User: What surface does this small helical binder cover on its target, a DUF2141 domain-containing protein from Flavobacteriaceae?
Target: MKTIAILFSLFLCNLALAQTENSGNIRVSVDNIASEEGKVYFALFNEDNFLKQAPVKGEVSEIKDGVAMVTFSEIPPGTYAVTAYHDKNGNQRMDFESNGMPTEDYGVSNNQMNLYGPPIWEDAKFNFDGEKKEVNLRF
Starting binder: MEKKLTKKEKLKRMLDWMEVMYDQMLYAQGYLKDKKDKENNKKAIKELQEQYEEVKEEYKKANQ

In silico complex, binder last:
Amino acid sequence: MKTIAILFSLFLCNLALAQTENSGNIRVSVDNIASEEGKVYFALFNEDNFLKQAPVKGEVSEIKDGVAMVTFSEIPPGTYAVTAYHDKNGNQRMDFESNGMPTEDYGVSNNQMNLYGPPIWEDAKFNFDGEKKEVNLRF
Amino acid sequence: MEKKLTKKEKLKRMLDWMEVMYDQMLYAQGYLKDKKDKENNKKAIKELQEQYEEVKEEYKKANQ
């Protein structure tokens, strides 16, 4: 009984400390999507999991008027990156430019091209202060 | 200074991108809730796997 009460009290204290830090919304959008077929899948990463482990959160958006958007809510302050890809109802292959980069259907925060391969954390990362952030990706 | 890619370098870059996309699609299976979305994502994974094998064969030929 006393041991359980101590652990419960410590747990509540830790929750209160975490809750005194602000947490907020990261709104992510992609516009000028060429095909309104299918949906766009968004993933939020931190440095530890970027493109190598399961994301912190994932969300799915319909496409309306060439735009897809999601909100990642209750996100604590920190450094993050976002990816998006367009699933055309399972009927897609990746198209590549002459330089080996995908032509459309994939986006990453900061919209920086990496000529040597997939995105790297240093190019994709952004700081979030726990309030409200808007991130626009390009396909 | 922009570097011109060889065919082998282009194919390697394409393979690297497909591997990243494959992993992202696998992770999506874990967070998707809608049955139709899960089915479509599985189809996308299968198409990507087929494309990957095609490009991988081209890459092997470029090494000869």

Advisor: It covers a strand face bearing the target's Tyr41, Phe45, Tyr85 and Tyr106, and the surrounding loops. The binder's first helix lays Trp17 and Met21 against hydrophobic side chains, while its second runs along the target's loop from Asn89 to Met94. All structures and binding changes here are computed, not measured. Each round mutates the template, the best binder so far.

User: Rate proline in place of Met21, with aspartate in place of Asn40, as positive, negative or null for affinity.

Advisor: Negative, the prediction says. Met21 reaches the target's Tyr85, Met94 and Tyr106; proline loses Tyr106, and Asp40 lets go of the target's Asn89. Proline also lacks the backbone NH a helix needs, a plausible cost, though neither mutation is tested alone.

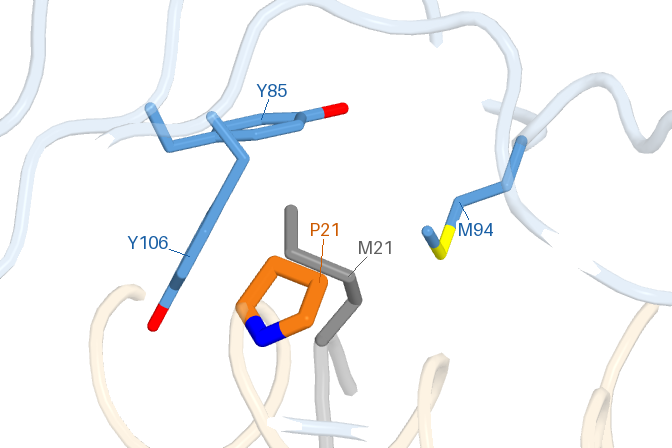
Proline in place of Met21 near Tyr85, Met94 and Tyr106, with the old side chain gray, the new orange and target residues blue. Here and below, any dashes link polar atoms that lie close in one sampled model; the description keeps to bonds found in a majority of the models.

User: Describe binding with leucine in place of both Gln24 and Tyr27, glutamine in place of Asp37 and methionine in place of Asn41.

Advisor: It is predicted to be far weaker, with no reliable placement on the target. The original residues supply hydrogen bonds to the target's Lys52, Gln53 and Tyr85 and a salt bridge to Lys39. Removing so much polar anchoring together may be the cause, but the new contacts are unknown.

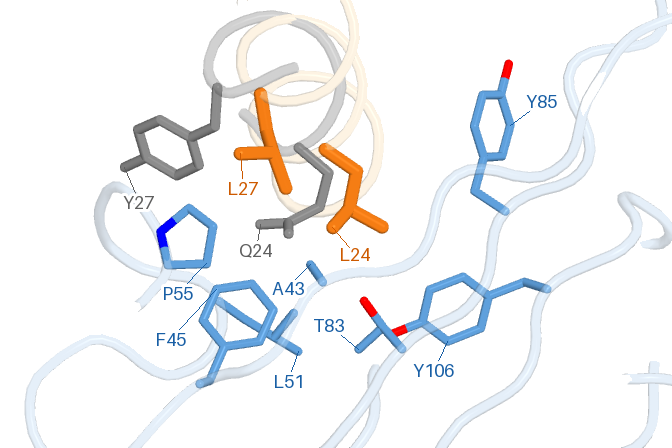
Leucine in place of Gln24 and Tyr27, with the target's Phe45, Leu51, Pro55 and Tyr85.

User: Is binding improved by glutamate in place of Asp16, asparagine in place of Gln24, and phenylalanine in place of both Tyr27 and Asn41?

Advisor: No, a predicted regression. Glu16 still meets the target's Pro118. The shorter Asn24 hydrogen-bonds to the target's Tyr106 but leaves Phe45, Leu51 and Tyr85. Both phenylalanines make nonpolar contacts while giving up hydrogen bonds. The blame cannot be divided.

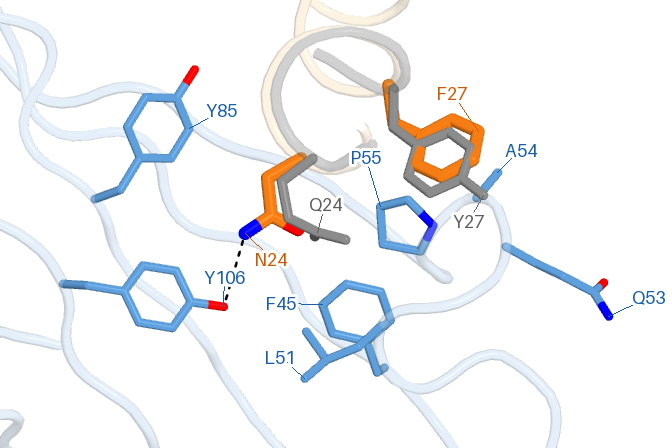
Phenylalanine in place of Tyr27 and asparagine in place of Gln24, with the target's Phe45, Pro55 and Tyr106.

User: How would you rate arginine in place of Asp16 and glycine in place of Asn41?

Advisor: Null for affinity, by prediction. Position 16 stays against the target's Pro118 despite the charge reversal. Glycine gives up contact with the target's Tyr41 and the hydrogen bond to Tyr85, so that bond looks dispensable.

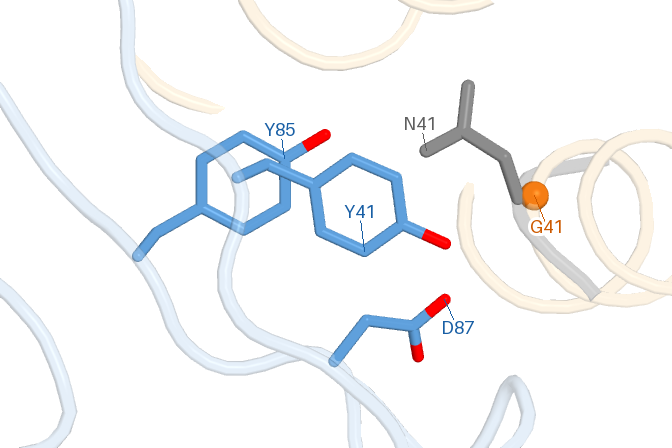
Glycine in place of Asn41, with the target's Tyr41, Tyr85 and Asp87.

User: Describe binding with serine in place of Arg13, leucine in place of Tyr27, glycine in place of Lys43 and valine in place of Ala44.

Advisor: It is modelled as weaker than the template's. Arg13 hydrogen-bonds to the target's backbone at Asn99 and Leu115, whereas serine reaches only Gly100. Leu27 keeps the packing but not the hydrogen bonds of tyrosine. Val44 stays against the target's Gly90, which Gly43 hardly reaches. Several small losses may add up.

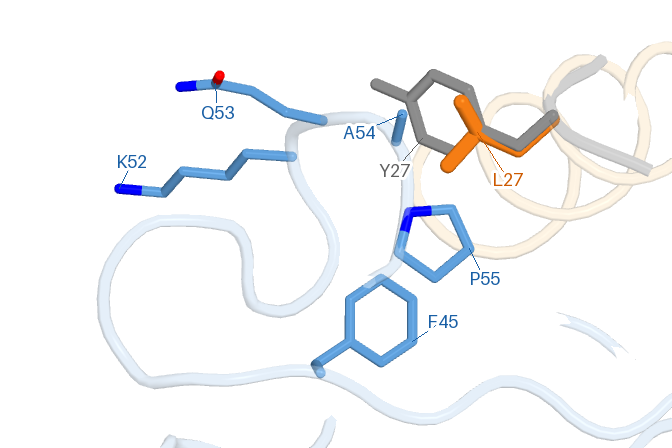
Leucine in place of Tyr27, with the target's Lys52 through Pro55.

User: Does asparagine in place of both Gln51 and Glu54 improve binding?

Advisor: No; predicted binding is neither better nor worse. Asn51 keeps a hydrogen bond to the target's Met94 backbone and adds another at Arg93. Asn54 loses the salt bridge to Arg93, which is either unimportant or compensated.

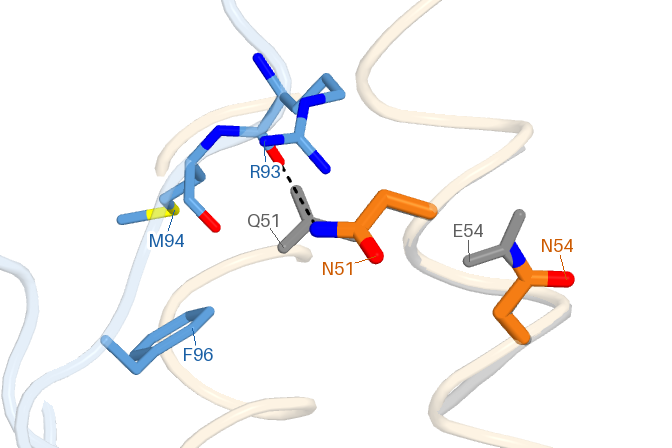
Asparagine in place of Gln51 and Glu54, with the target's Arg93 and Met94.

User: Rate tryptophan in place of Arg13 with asparagine in place of Gln51.

Advisor: Most likely null for predicted affinity. Tryptophan trades arginine's backbone hydrogen bonds for contact with the target's Gly100, Tyr116 and Gly117, and its broad ring may repay the loss. Asn51 now hydrogen-bonds to the target's Arg93 backbone instead of Met94.

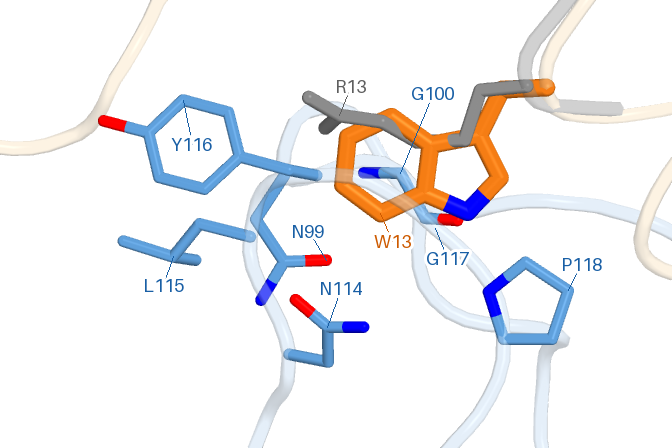
Tryptophan in place of Arg13, with the target's Gly100, Tyr116 and Gly117.

User: How does the variant with tyrosine in place of both Gln24 and Leu48 bind?

Advisor: About as the template does, in the model. Tyr24 keeps the target's Phe45 and exchanges Leu51 and Tyr85 for Thr83 and Tyr106. Tyr48 keeps the target's Met94 and adds Gln92. The rings fit without an evident gain.

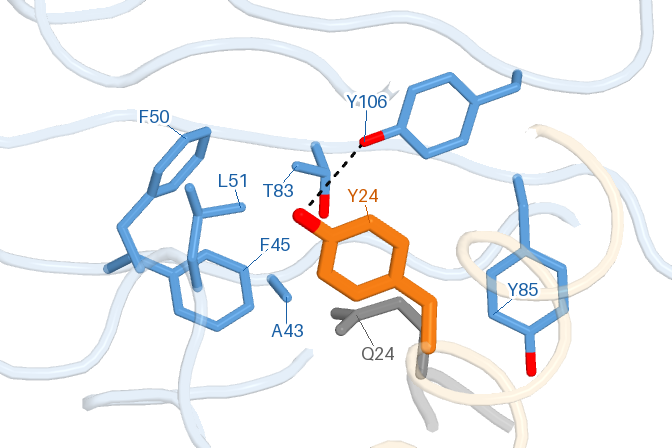
Tyrosine in place of Gln24, with the target's Phe45, Thr83 and Tyr106.

User: Is valine in place of both Leu48 and Gln51 an improvement?

Advisor: No; computed binding is essentially unchanged. Val48 still touches the target's Met94. Val51 keeps Arg93 but cannot make glutamine's hydrogen bond to the Met94 backbone, which suggests this stretch is forgiving.

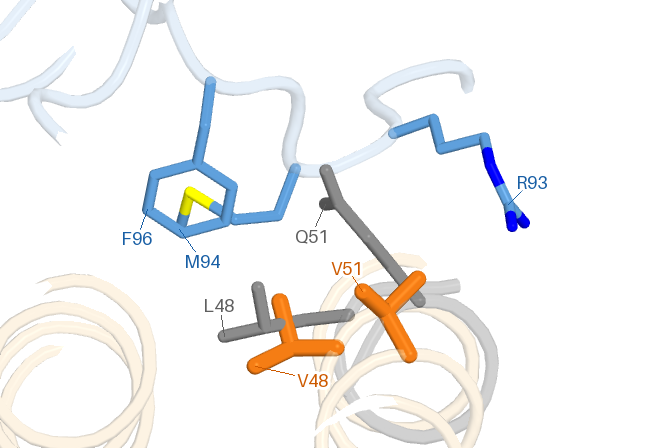
Valine in place of Leu48 and Gln51, with the target's Arg93 and Met94.

User: Rate methionine in place of Glu47 with valine in place of Leu48.

Advisor: The prediction is null. Met47 shifts from the target's Gln92 to Asn91 and Arg93, and this time Val48 loses its hold on Met94. Neither the charge at 47 nor the contact at 48 appears essential.

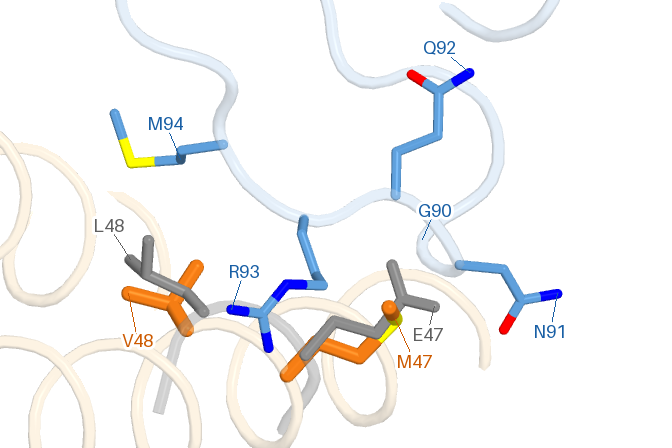
Methionine in place of Glu47 and valine in place of Leu48, with the target's Asn91 through Met94.

User: Describe binding with glutamine in place of Tyr27 and phenylalanine in place of Ala28.

Advisor: It is expected to match the template's. Gln27 leaves the target's Pro55 and moves its backbone hydrogen bonding to Ala54. Where alanine only grazes the target, Phe28 spreads across Tyr41 to Ala43 and Gly58 to Val60, while the binder's Leu32 loses Val60. More contact need not raise the predicted affinity.

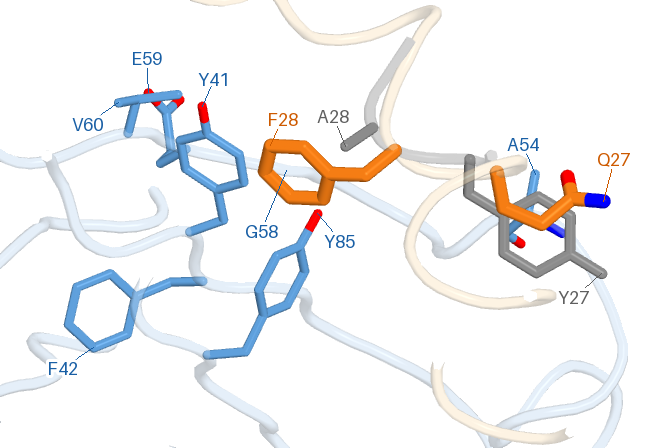
Glutamine in place of Tyr27 and phenylalanine in place of Ala28, with the target's Tyr41, Ala54 and Val60.

User: Is binding improved by histidine in place of Lys10, phenylalanine in place of Arg13, tyrosine in place of Asn40 and glycine in place of Gln51?

Advisor: No, the model gives a regression. Phe13 lies broadly against the target's loops without arginine's hydrogen bonds, and Tyr40 keeps the target's Asn89. His10 leaves the target's Ser98, and Gly51 leaves Met94 and may loosen its own helix. Since tryptophan is tolerated at 13, a ring there need not be the culprit.

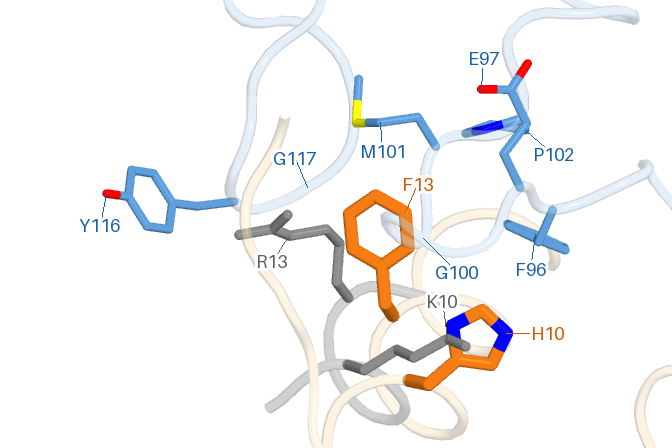
Phenylalanine in place of Arg13 and histidine in place of Lys10, with the target's Phe96, Gly100 and Tyr116.

User: Rate proline in place of Asp37 with aspartate in place of Glu47.

Advisor: Negative for predicted affinity. Proline forfeits the salt bridge to the target's Lys39, while Asp47 stays by the target's Gln92 and hydrogen-bonds to its backbone. The lost charge pair is a possible cause, but aspartate also favors helices less than glutamate does.

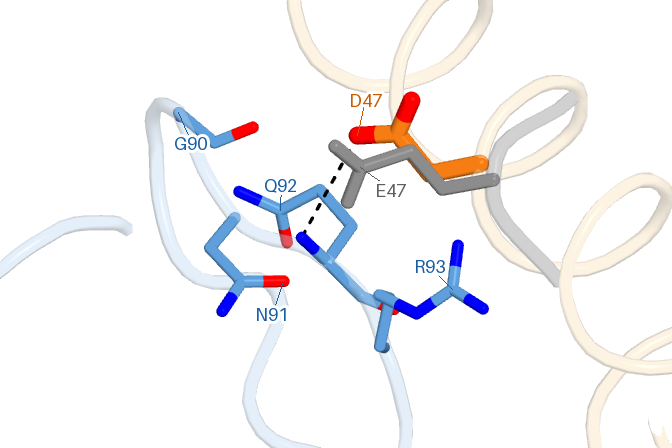
Aspartate in place of Glu47, with the target's Gln92 and Arg93.

User: Describe binding with phenylalanine in place of Tyr27 and alanine in place of Asn40.

Advisor: It is predicted to be tighter, and this becomes the template. Phe27 loses tyrosine's hydrogen bonds but lies against the target's Phe45 and Lys52 through Pro55. Ala40 keeps the target's Asn89 and suits a helix. The binder's Lys43 gains a hydrogen bond to the target's Asn91, and Glu47 a salt bridge to Arg93. Phe27 also appears in an earlier, weaker variant, so context matters.

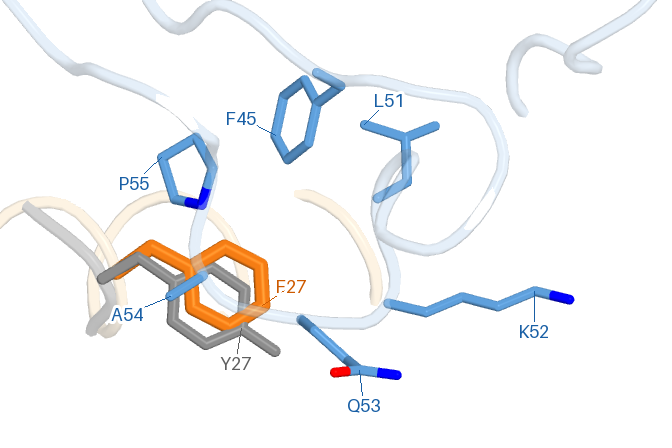
Phenylalanine in place of Tyr27, with the target's Phe45 and Lys52 through Pro55.

User: Is it an improvement to put glutamine in place of Met14, asparagine in place of Asp23, tyrosine in place of Met25 and asparagine in place of Ala40?

Advisor: Yes, a predicted improvement, and all four carry forward. Asn23 hydrogen-bonds to the target's Leu51 backbone, which aspartate only brushes; an amide can donate where a carboxylate cannot. Gln14 keeps the target's Phe96 but loses Gly100, Tyr25 keeps Tyr85, and the restored Asn40 makes little contact. The new bond may help, but no mutation is isolated.

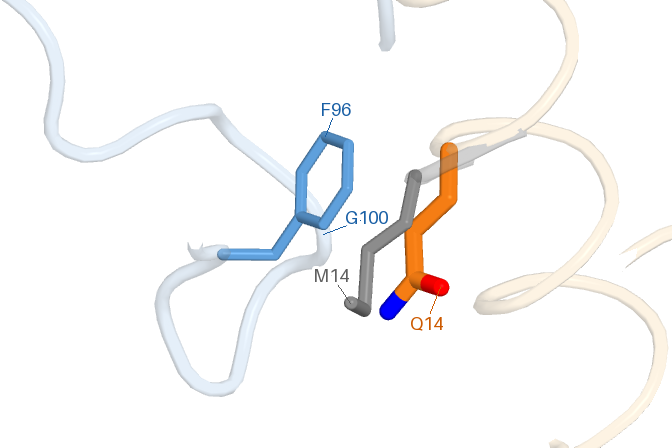
Glutamine in place of Met14, with the target's Phe96 and Gly100.

User: Rate aspartate in place of Phe27 with asparagine in place of Ala44.

Advisor: Positive for predicted affinity, giving a new template. Asp27 touches less, keeping only the target's Ala54 and Pro55. Ala44 rests against the target's Gly90; Asn44 instead hydrogen-bonds to the target's Asp87, as the binder's Asn40 now does too. Amides around that carboxylate plausibly outweigh the lost ring, though the mutations come together.

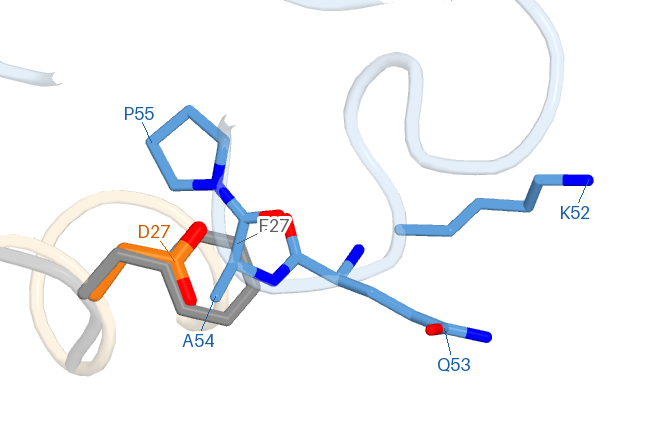
Aspartate in place of Phe27, with the target's Lys52 through Pro55.

User: Describe binding with tyrosine in place of both Gln24 and Ala28.

Advisor: It is computed to be far weaker. In this template Gln24 hydrogen-bonds to the target's Thr83 and Tyr106. Tyr24 keeps a bond to Thr83 and touches more of the strands, and Tyr28 reaches the target's Val60 and Asp87, but the binder's Asn23 loses its bond to Leu51. The contacts hardly explain so large a drop. Each position accepts a ring in earlier rounds, so two together may crowd the interface.

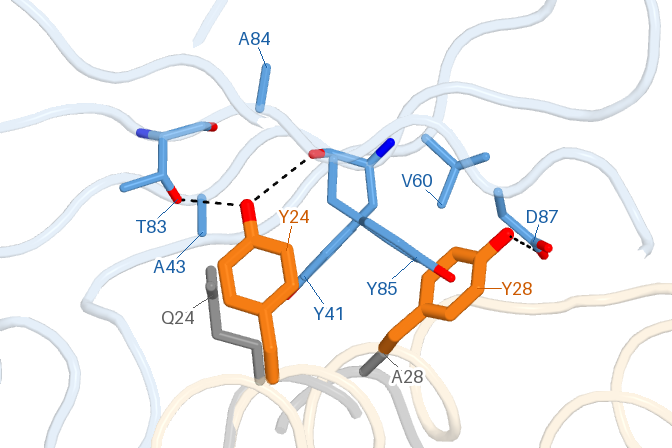
Tyrosine in place of Gln24 and Ala28, with the target's Tyr41, Thr83, Tyr85 and Asp87.

User: Does leucine in place of Gln24, with aspartate in place of Glu47, improve binding?

Advisor: No, a regression is predicted. Leucine touches the target's Phe45 and Tyr85 but cannot hydrogen-bond to Thr83 or Tyr106, and the binder's Met21 also loses Tyr106. Asp47 nearly lets go of the target's Asn91. Both mutations appear in earlier weaker variants, so either could contribute.

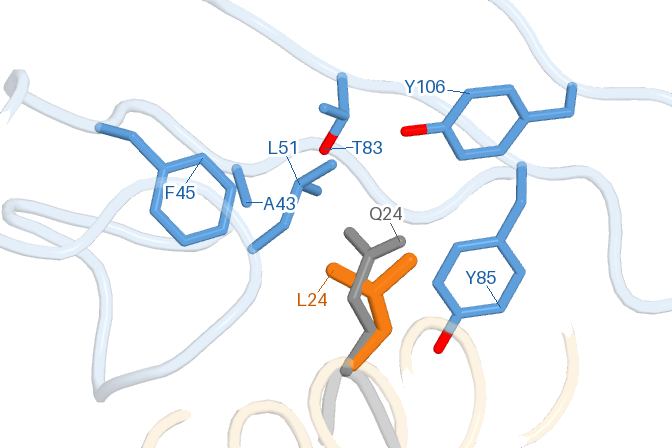
Leucine in place of Gln24, with the target's Phe45, Thr83, Tyr85 and Tyr106.

User: Which design is best overall, and what does this target want?

Advisor: The template carrying Gln14, Asn23, Tyr25, Asp27 and Asn44 is best, with a confidently modelled interface and far better predicted binding than the start.
Final binder: MEKKLTKKEKLKRQLDWMEVMYNQYLDAQGYLKDKKDKENNKKNIKELQEQYEEVKEEYKKANQ

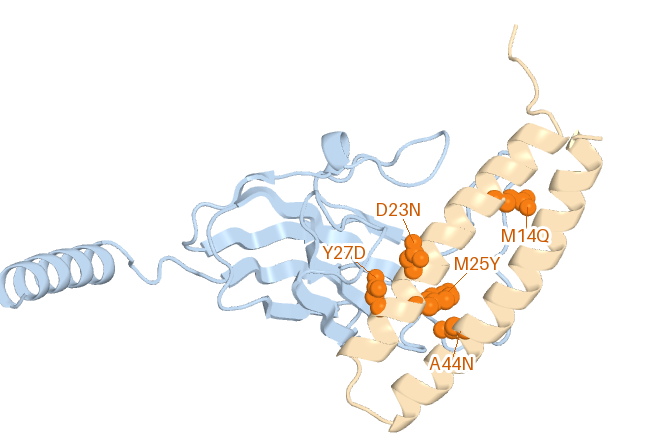
The final complex, with the target pale blue, the binder pale orange and side chains that differ from the start as orange spheres.

The predictions favor a hydrophobic center with polar anchors around it. The binder's Trp17, never varied, lies among the target's Met101, Pro102, Tyr106 and Pro118, and Met21 meets Tyr85, Met94 and Tyr106. Amides suit binder positions 23, 24, 40 and 44, which hydrogen-bond to the target's Leu51 backbone, Thr83 and Tyr106, and Asp87. Position 13 takes arginine or tryptophan against the target's loops, and Asp37 pairs with the target's Lys39. Position 27 needs no ring, and 16, 48, 51 and 54 allow some variety.

The predictions disfavor variants with proline at 21 or 37, leucine or asparagine at 24, aspartate at 47, or tyrosines at both 24 and 28, though each of these comes from mutations tested in combination.